The starting design is a helical minibinder of 72 residues that finds no reliable resting place on its target, an archaeal HEAT repeat domain-containing protein.

Target sequence: MRVDSMSVADRVPGVSEYGSVDPAPPSRETNVSSLRTTLLDENSKMFERMRAVFSLRNDRSSEAVSALCEGFKASSALLRHELAYVLGQMQDNLAVPTLIDVLSDESEHVMVRHEAAEALGAIGDRTARPVLQQFLTDPLPEVSESCEVALDLLALCDEPTEIDW

Starting design: MSFVEWLLSFGSDIGKFFAKRELKKIEKMLKVTSSKSRKRKLKQEREFLKDIIEFLEEFDDDDEDFDEFFAR

Predicted complex (target, then binder):
């Protein structure tokens, strides 16, 4: 029966178009609104929510980025971690304000904050520099070291220096 | 809680998957990081992750299921 047609490939990670191995394969659903609904549904199985995350990443539309950003309401720290991870892969500046909020929320799980900092570095938007500098002194090394890495990445994206001597 | 401790809390198959993914991220960072002290910390983390992955690969199948895990 096609209802039971979830193959082994549908249950195990594959190599993504970003060259990464993901914890779940992308969903066969392609409608962004439907994927958003699944992602935000705390009653859906986590595996299906993860599949929605990777389908939204592969979609790359502004609507997909926005849906991923809304997902930080999720109760699962691992799901929130994966949201930050894929937003870093997508490198869309639309995610920057959300990632700044995640990094800045000291009540957030340390590994989610860690990943948000790395995602900000990967996106390369210089508007994140002040918050990354602020958390260089965070008492949690997972956060402070990720901010250090992110600042190194932003330095690679800096515009050519015209020096006013 | 360290990133490795957090990974291990999910069980050996899940922990190993995320550890390997983190290792690839560290390898990419080592190519772009100019700071000697940051490179040293990244190399230490790389070697620690390699040791953890090797340890985890000695585990047999456990009763961990992605669906059951993600239902938590």
């Amino acid at each position: 029966m096609r209802v039971d047609s979830m193959s082994v490939a549908d249950r195990v990670p594959g190599v993504s178009e970003y060259g990464s191995v993901d914890p779940a394969p992308p969903s066969r659903e392609t409608n962004v609104s439907s994927l958003r609904t699944t992602l935000l549904d705390e009653n859906s199985k986590m595996f299906e929510r993860m599949r929605a995350v990777f389908s939204l990443r592969n979609d790359r539309s502004s609507e997909a980025v926005s849906a991923l950003c809304e997902g930080f309401k999720a109760s699962s720290a691992l799901l929130r971690h994966e949201l930050a991870y894929v937003l870093g892969q997508m490198q869309d500046n639309l995610a920057v304000p959300t990632l700044i909020d995640v990094l800045s929320d000291e009540s957030e799980h340390v590994m989610v904050r860690h990943e948000a900092a790395e995602a900000l570095g990967a996106i390369g938007d210089r508007t994140a520099r002040p918050v990354l500098q602020q958390f260089l002194t965070d008492p949690l090394p997972e956060v402070s070291e990720s901010c250090e890495v992110a600042l190194d990445l932003l330095a690679l994206c800096d515009e050519p220096t015209e020096i006013d001597w | 809680m360290s990133f490795v401790e957090w990974l291990l809390s999910f069980g050996s198959d899940i922990g190993k998957f995320f550890a390997k993914r983190e290792l690839k991220k560290i390898e990419k960072m080592l190519k772009v990081t100019s700071s000697k002290s940051r490179k040293r910390k990244l190399k230490q983390e790389r070697e620690f992750l390699k040791d953890i992955i090797e340890f985890l690969e000695e585990f047999d199948d456990d009763d961990e299921d992605f669906d059951e895990f993600f239902a938590r």

All structures and changes in binding described here are computed, not measured at the bench. Each mutant is made from, and compared with, the best binder so far, called the working design.

## Mutant 1: position 29

The edit is methionine 29 to tyrosine, in the binder's second helix. Without a settled pose, the methionine has no contacts to assign. Predicted affinity rises, and this mutant becomes the working design. Tyr29 hydrogen-bonds to the target's Glu118 and lies against Glu118 and Val149. A ring with a polar tip probably anchors the helix by suiting both the hydrophobic and the acidic neighbour.

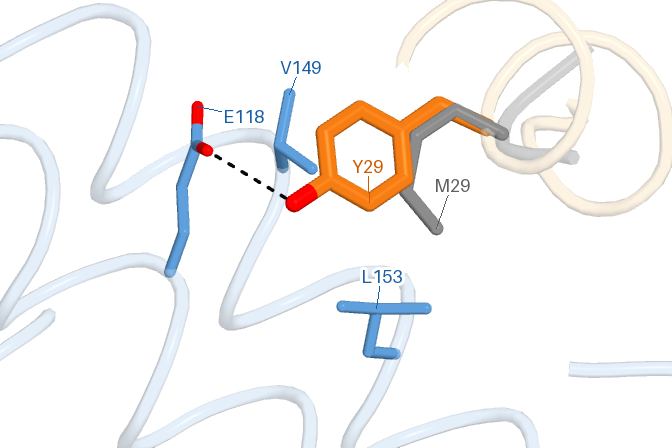
Methionine 29 to tyrosine near target Glu118, Val149 and Leu153, with the old side chain gray, the new one orange and target residues blue. In every panel, a dashed line is a polar contact in that particular model; the discussion ignores those that don't recur across predictions.

## Mutant 2: positions 17, 21, 25 and 29

The second helix takes four edits: phenylalanine 17 to methionine, arginine 21 to tyrosine, lysine 25 to histidine and tyrosine 29 to histidine. Beforehand, Phe17 rests on a target loop at Val21, Asp22 and Pro23. Arg21 forms a salt bridge with target Glu82 and touches Tyr85, Lys25 pairs with target Glu115 and Glu118, and Tyr29 meets target Glu118 and Val149.

The modelled interaction gets far weaker, and the edits are dropped. The binder no longer docks convincingly. Removing positive charges from an acidic surface is a plausible cause, though no single edit can be blamed.

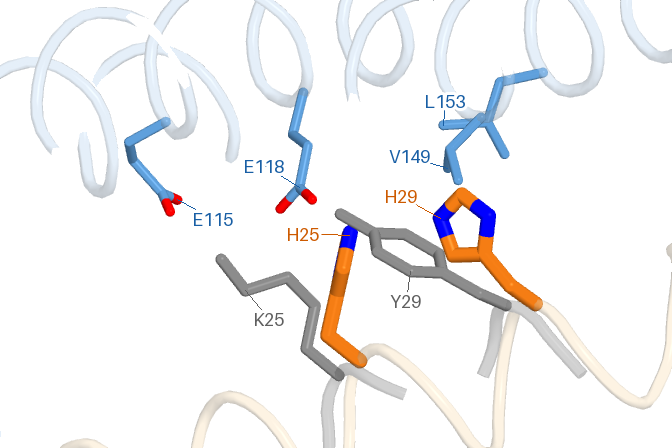
Tyrosine 29 to histidine and lysine 25 to histidine, laid onto the earlier pose beside target Glu115, Glu118, Val149 and Leu153.

## Mutant 3: position 48

Phenylalanine 48 to lysine changes a third-helix residue that has no lasting contact with the target. The mutant is predicted to bind better, so Lys48 joins Tyr29 in the working design. The lysine makes no steady contact either, which leaves the gain unexplained by the interface.

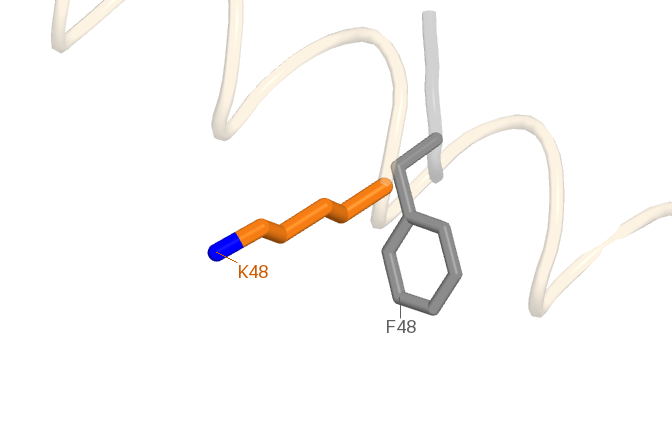
Phenylalanine 48 to lysine, with no target residue near enough to draw.

## Mutant 4: position 17

Phenylalanine 17 to lysine replaces the ring lying along the target's Val21, Asp22 and Pro23. Predicted affinity falls, and Phe17 stays. The lysine only grazes target Val21 and Asp22, although binder Phe66 gains contact with target Phe47. Despite its aspartate, this loop seems to favor a hydrophobic partner.

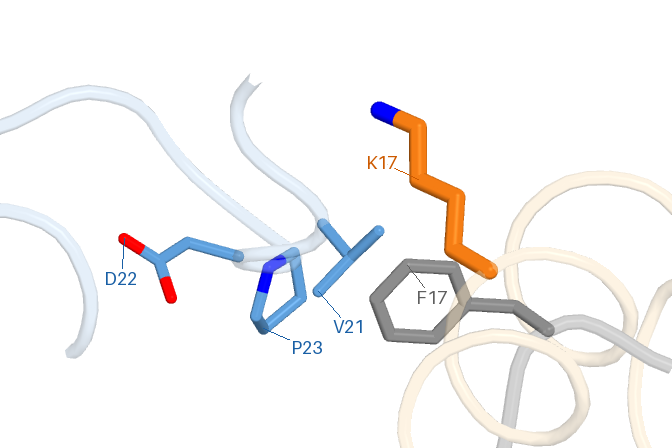
Phenylalanine 17 to lysine beside target Val21, Asp22 and Pro23.

## Mutant 5: position 18

Phenylalanine 18 to arginine alters a second-helix residue nestled against target Pro23, Leu78 and Glu82. This mutant is predicted to bind much more weakly and is set aside. Arg18 forms a salt bridge with Glu82 but loses the proline and leucine. The charge pair apparently cannot repay the lost hydrophobic contact.

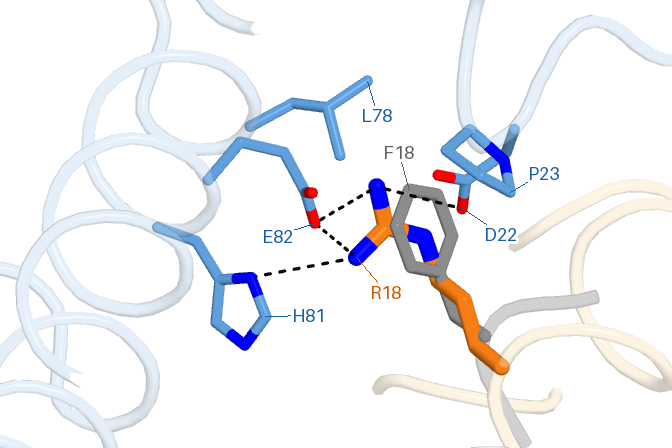
Phenylalanine 18 to arginine among target Asp22, Pro23, Leu78, His81 and Glu82.

## Mutant 6: position 29

Tyrosine 29 to methionine puts the starting residue in place of the ring that touches target Val149 and hydrogen-bonds to Glu118. Predicted affinity falls sharply, so the tyrosine remains. Methionine still reaches both target residues but makes no hydrogen bond, suggesting that the hydroxyl, the rigid ring or both matter here.

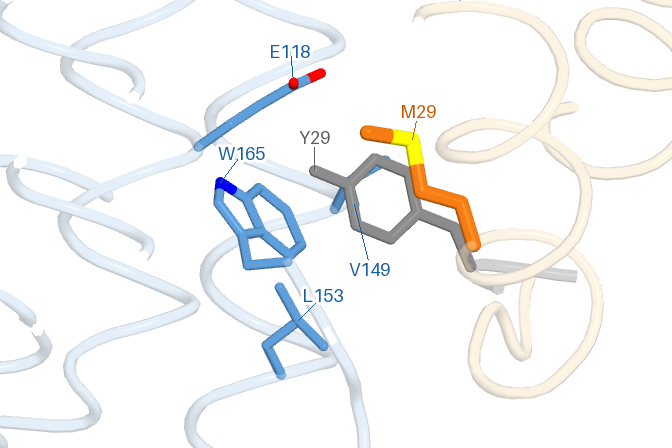
Tyrosine 29 to methionine with target Glu118, Val149, Leu153 and Trp165.

## Mutant 7: position 17

Phenylalanine 17 to arginine exchanges the ring on the target's Val21, Asp22 and Pro23 for a long, charged side chain. The modelled interaction gets weaker, and the edit is not kept. Arg17 hydrogen-bonds to the backbone of target Pro23, while binder Phe66 and Phe70 pick up target Phe47 and Leu78, respectively. As with lysine, losing nonpolar cover over the loop probably outweighs the additions.

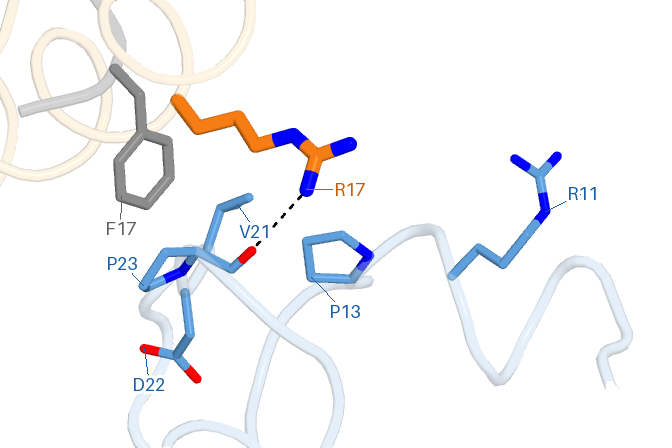
Phenylalanine 17 to arginine near target Arg11, Pro13, Val21, Asp22 and Pro23.

## Mutant 8: positions 18, 21, 33 and 38

This mutant combines phenylalanine 18 to tyrosine, arginine 21 to histidine, threonine 33 to lysine and arginine 38 to tyrosine. In the working design, Phe18 meets target Pro23, Leu78 and Glu82, and Arg21 meets target Glu82 and Tyr85. Thr33, in a loop, brushes target Asp152, while third-helix Arg38 lies against target Glu148 and forms a salt bridge with Asp152.

The combination is predicted to bind far worse and is discarded. Its placement on the target becomes uncertain. Losing the arginine salt bridges may contribute, but the edits cannot be separated.

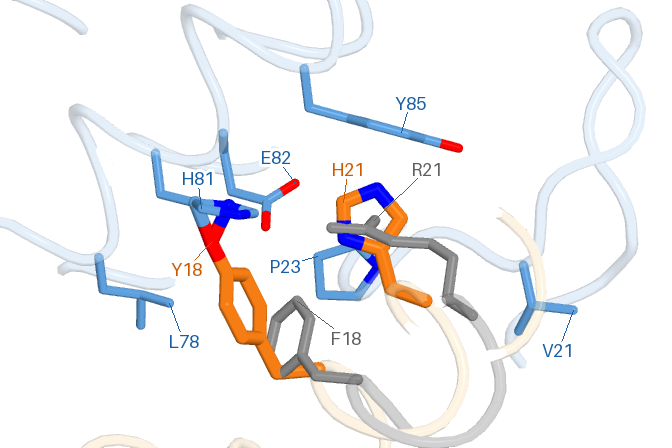
Arginine 21 to histidine and phenylalanine 18 to tyrosine, with target Val21, Pro23, Leu78, His81, Glu82 and Tyr85.

## Mutant 9: position 6

In the first helix, tryptophan 6 to phenylalanine changes a side chain spanning target Leu78, His81, His109 and Met111. Predicted affinity falls, and Trp6 is retained. Phe6 keeps only Met111, and binder Lys41 loses its contact with target Glu145. The smaller ring likely covers this broad patch less well.

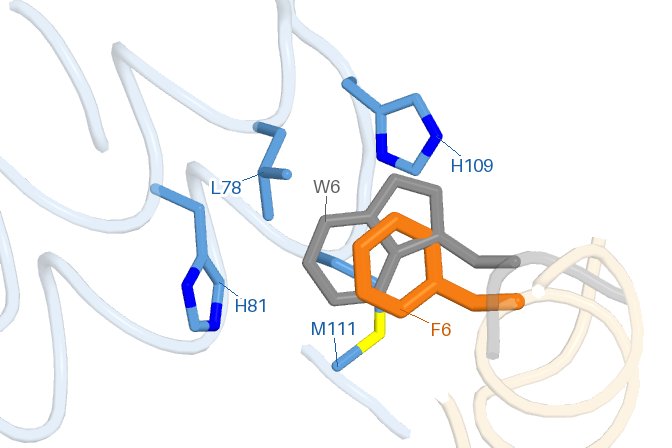
Tryptophan 6 to phenylalanine against target Leu78, His81, His109 and Met111.

## Mutant 10: position 10

Phenylalanine 10 to tyrosine adds a hydroxyl to a first-helix ring that leans on target Leu78. The mutant is predicted to bind more weakly, leaving the working design unchanged. Tyr10 hardly reaches the leucine, perhaps because its polar tip fits poorly there. Binder Phe3, Trp6 and Lys28 gain contacts with target His81, Ala77 and Trp165, respectively, but binder Lys41 loses its salt bridge to target Glu148.

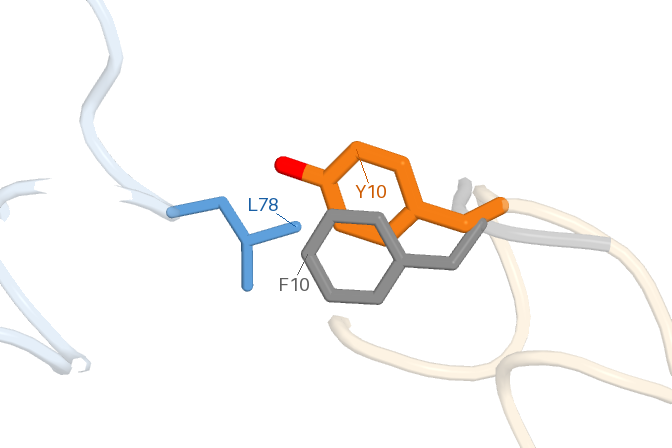
Phenylalanine 10 to tyrosine beside target Leu78.

## Mutant 11: position 29

Tyrosine 29 to asparagine puts a small amide where the ring engages target Glu118 and Val149. The modelled interaction becomes much weaker, and Tyr29 stays. Asn29 touches only Val149, though binder Phe70 gains target Leu78. Asparagine seems too short to reach the glutamate. Taken with methionine, this suggests that the site needs both reach and a hydrogen-bond donor.

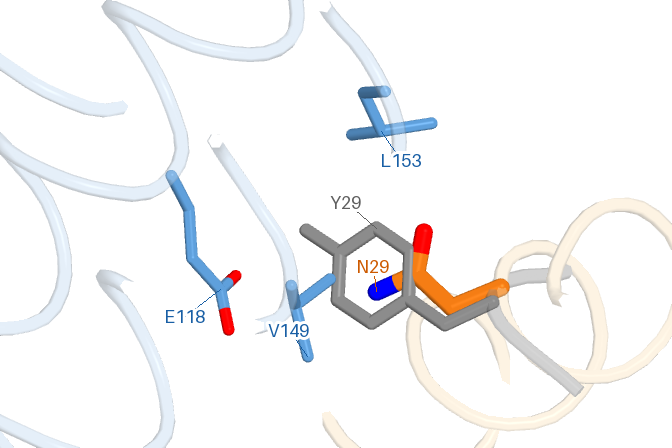
Tyrosine 29 to asparagine near target Glu118, Val149 and Leu153.

## Mutant 12: position 17

Phenylalanine 17 to isoleucine substitutes a branched side chain for the ring on target Val21, Asp22 and Pro23. Predicted affinity is about the same, and the working design keeps Phe17. Ile17 holds on to the valine and proline, binder Lys24 hydrogen-bonds to the backbone of target Gly19, and binder Phe70 reaches target Leu78. Given the lysine and arginine results, hydrophobic character appears to count for more here than aromaticity.

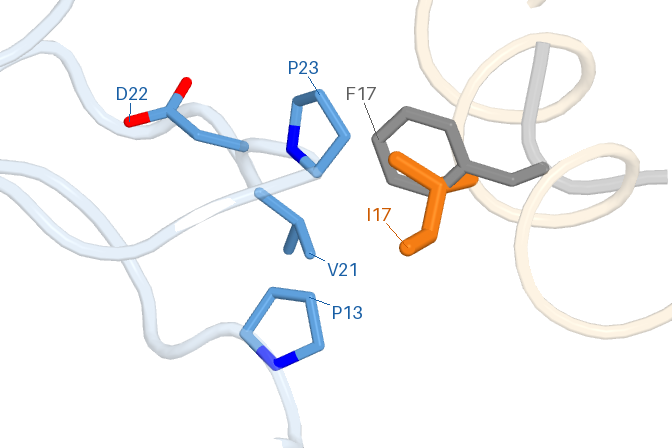
Phenylalanine 17 to isoleucine with target Pro13, Val21, Asp22 and Pro23.

## Mutant 13: positions 3, 41, 67 and 71

The edits are phenylalanine 3 to isoleucine, lysine 41 to arginine, aspartate 67 to glutamate and alanine 71 to aspartate. First-helix Phe3 touches target Met111, and third-helix Lys41 lies against target Glu145 while pairing with Glu148. Asp67 and Ala71, in the fourth helix, have no consistent target partners.

The mutant is predicted to bind more tightly, and all four edits enter the working design. Ile3 keeps Met111 and adds a backbone hydrogen bond to target Glu142, while Arg41 forms salt bridges with both Glu145 and Glu148. Glu67 pairs with target Arg11 and touches Phe47. Asp71 sits against target Lys45 and Met46 and hydrogen-bonds to the backbone of Met46 and Phe47. Binder Phe70 also gains target Leu78. Closer engagement of the fourth helix may explain the gain, but this mutant alone cannot assign the credit.

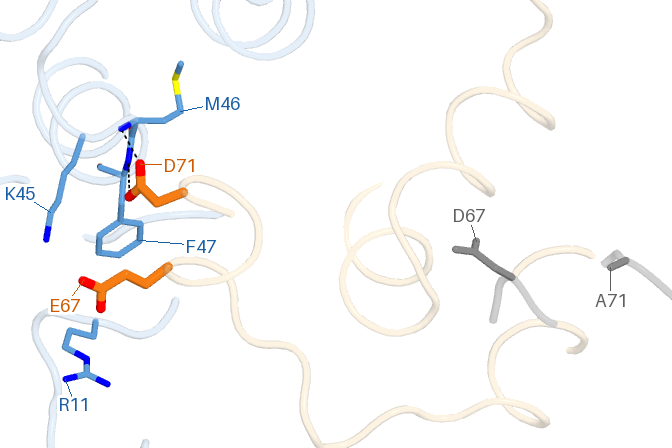
Aspartate 67 to glutamate and alanine 71 to aspartate, with the old binder laid onto the new pose beside target Arg11, Lys45, Met46 and Phe47.

## Mutant 14: position 24

Lysine 24 to glutamine neutralizes a second-helix residue with no regular target contact. The modelled interaction is essentially unchanged, and the edit is not adopted. Gln24 likewise finds no partner. Binder Glu67 loses its salt bridge to target Arg11 without evident cost.

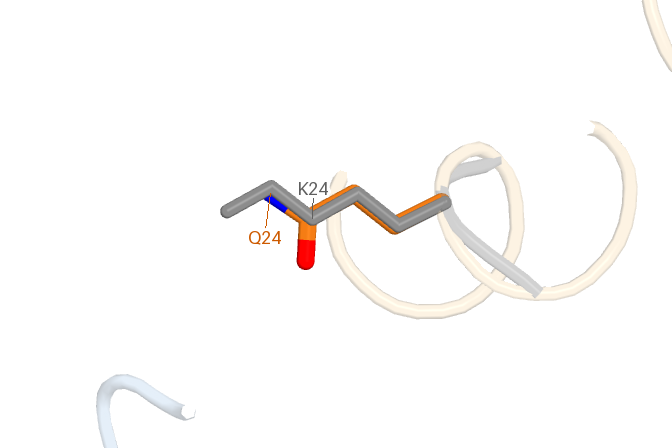
Lysine 24 to glutamine, with no target residue within drawing range.

## Mutant 15: position 3

Isoleucine 3 to threonine changes the residue that touches target Met111 and makes a backbone hydrogen bond to Glu142. Predicted affinity holds roughly level, and Ile3 stays. Threonine preserves both interactions, probably because a backbone bond depends little on the side chain and a small branch still reaches the methionine.

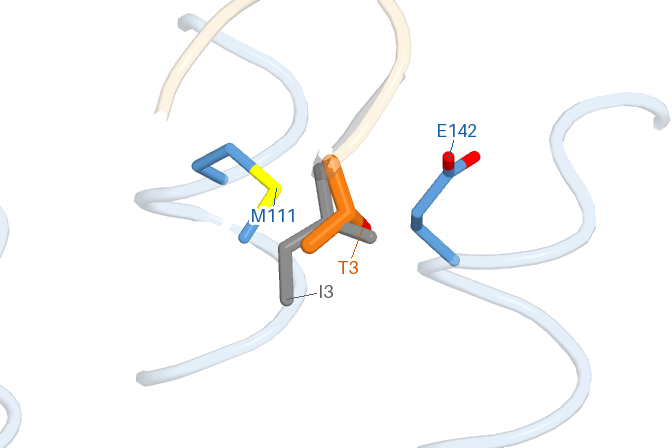
Isoleucine 3 to threonine beside target Met111 and Glu142.

## Mutant 16: position 67

Glutamate 67 to aspartate shortens the side chain that pairs with target Arg11 and touches Phe47. The mutant is predicted to bind worse, so Glu67 is kept. Aspartate contacts both residues but forms no salt bridge. This reversal isolates a contribution from Glu67, plausibly through its longer reach. The bridge may not be the whole explanation, since mutant 14 loses it without a clear penalty.

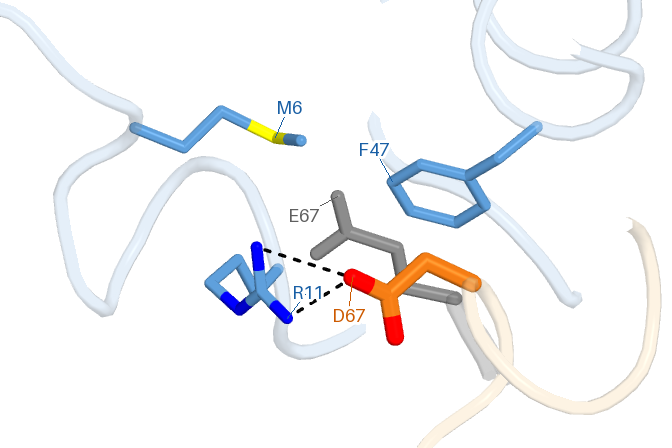
Glutamate 67 to aspartate near target Met6, Arg11 and Phe47.

## Mutant 17: position 6

Tryptophan 6 to histidine replaces the large ring covering target Leu78, His81, His109 and Met111. The modelled interaction weakens, and the tryptophan stays. His6 instead contacts target Val110, Met111 and Glu142, hydrogen-bonding to the glutamate. Binder Ile3 now touches target His114 and Glu142 but loses its backbone hydrogen bond. As with phenylalanine, a smaller ring seems unable to match tryptophan's coverage.

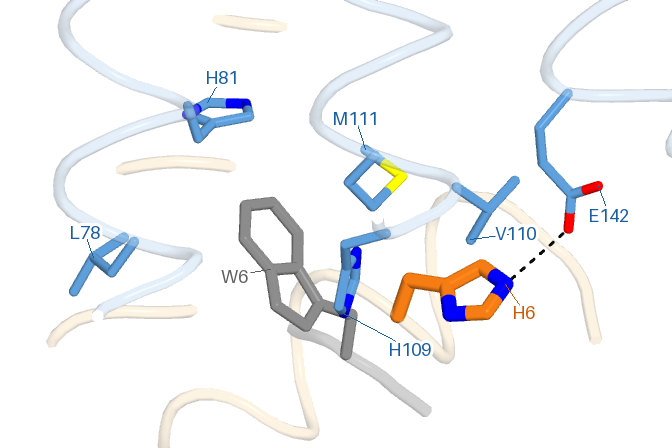
Tryptophan 6 to histidine among target Leu78, His81, His109, Val110, Met111 and Glu142.

## Mutant 18: position 31

Lysine 31 to asparagine alters a second-helix residue that just skims target Ile163. The mutant is predicted to bind about as well, and Lys31 remains. Asn31 has no stable target contact, while binder Arg38 gains a salt bridge with target Glu148. The position appears peripheral.

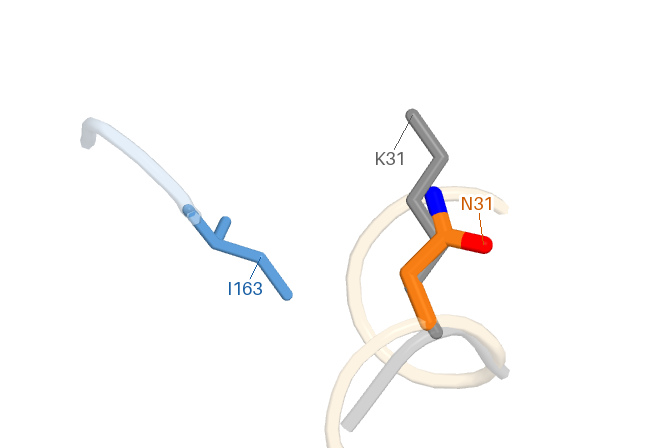
Lysine 31 to asparagine beside target Ile163.

## Mutant 19: positions 6, 17, 28 and 38

Here the edits are tryptophan 6 to phenylalanine, phenylalanine 17 to arginine, lysine 28 to asparagine and arginine 38 to histidine. Beforehand, Trp6 covers target Leu78, His81, His109 and Met111, and Phe17 lines the target loop from Val21 to Pro23. Lys28 grazes target Trp165, and Arg38 engages target Glu148 and Asp152.

Predicted affinity falls steeply, and none of the edits is kept. Phe6 loses Leu78, Arg17 only brushes the loop, and Asn28 has no steady partner. His38 touches target Glu145 and Val149 but lacks the Asp152 salt bridge. Binder Ser35 gains a hydrogen bond to target Glu148, and binder Arg41 presses against target Glu145. However, binder Ile3, Glu22 and Glu67 lose their polar links to target Glu142, His114 and Arg11, respectively. The edits at 6 and 17 each lower predicted affinity alone and likely contribute, while the share of the others is unknown.

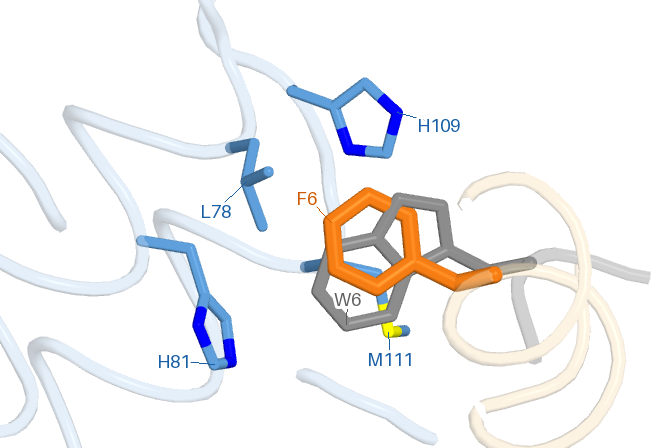
Tryptophan 6 to phenylalanine with target Leu78, His81, His109 and Met111.

## The final design

The best design overall is mutant 13: MSIVEWLLSFGSDIGKFFAKRELKKIEKYLKVTSSKSRKRRLKQEREKLKDIIEFLEEFDDDDEDFEEFFDR

It carries Ile3, Tyr29, Arg41, Lys48, Glu67 and Asp71 in place of the starting residues. It is predicted to bind far better than the starting design, through a confidently modelled interface involving all four helices.

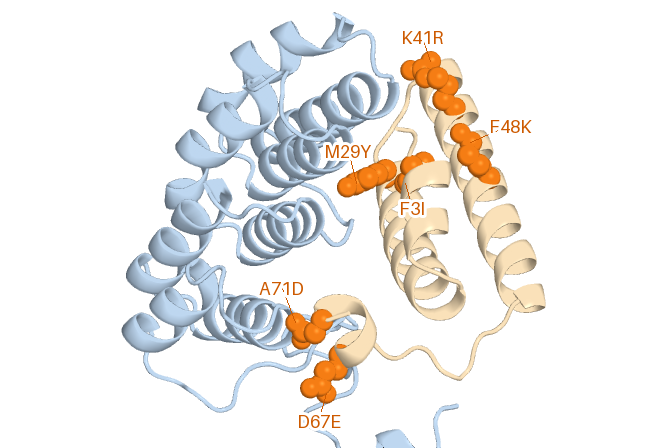
The final complex, with the target pale blue, the binder pale orange and the side chains that differ from the start as orange spheres.

## What this target wants

The predictions favor a binder with hydrophobic anchors: tryptophan at 6 across the target patch from Leu78 to Met111, phenylalanines at 10 and 18 around target Leu78, and phenylalanine or isoleucine at 17 against target Val21 and Pro23. Tyrosine is strongly preferred at 29, where it both touches target Val149 and hydrogen-bonds to Glu118. Binder Phe66, Phe69 and Phe70 extend the modelled hydrophobic contact, though no edit tests them.

Positive side chains at binder positions 21, 25, 38 and 41 complement the target's acidic helices, although they are tested only in combined edits. Near target Arg11 and Lys45 the charge pattern reverses: glutamate is favored over aspartate at binder position 67, and binder Asp71 fits alongside, its own contribution untested. Lysine is favored over phenylalanine at 48 for reasons the contacts do not show, and positions 3, 24 and 31 tolerate the single edits tried.

The predictions argue against smaller rings at 6, a hydroxyl at 10, positive charge at 17 or 18, and methionine or asparagine at 29. Above all, they disfavor giving up a well-fitted hydrophobic contact for a new salt bridge or hydrogen bond.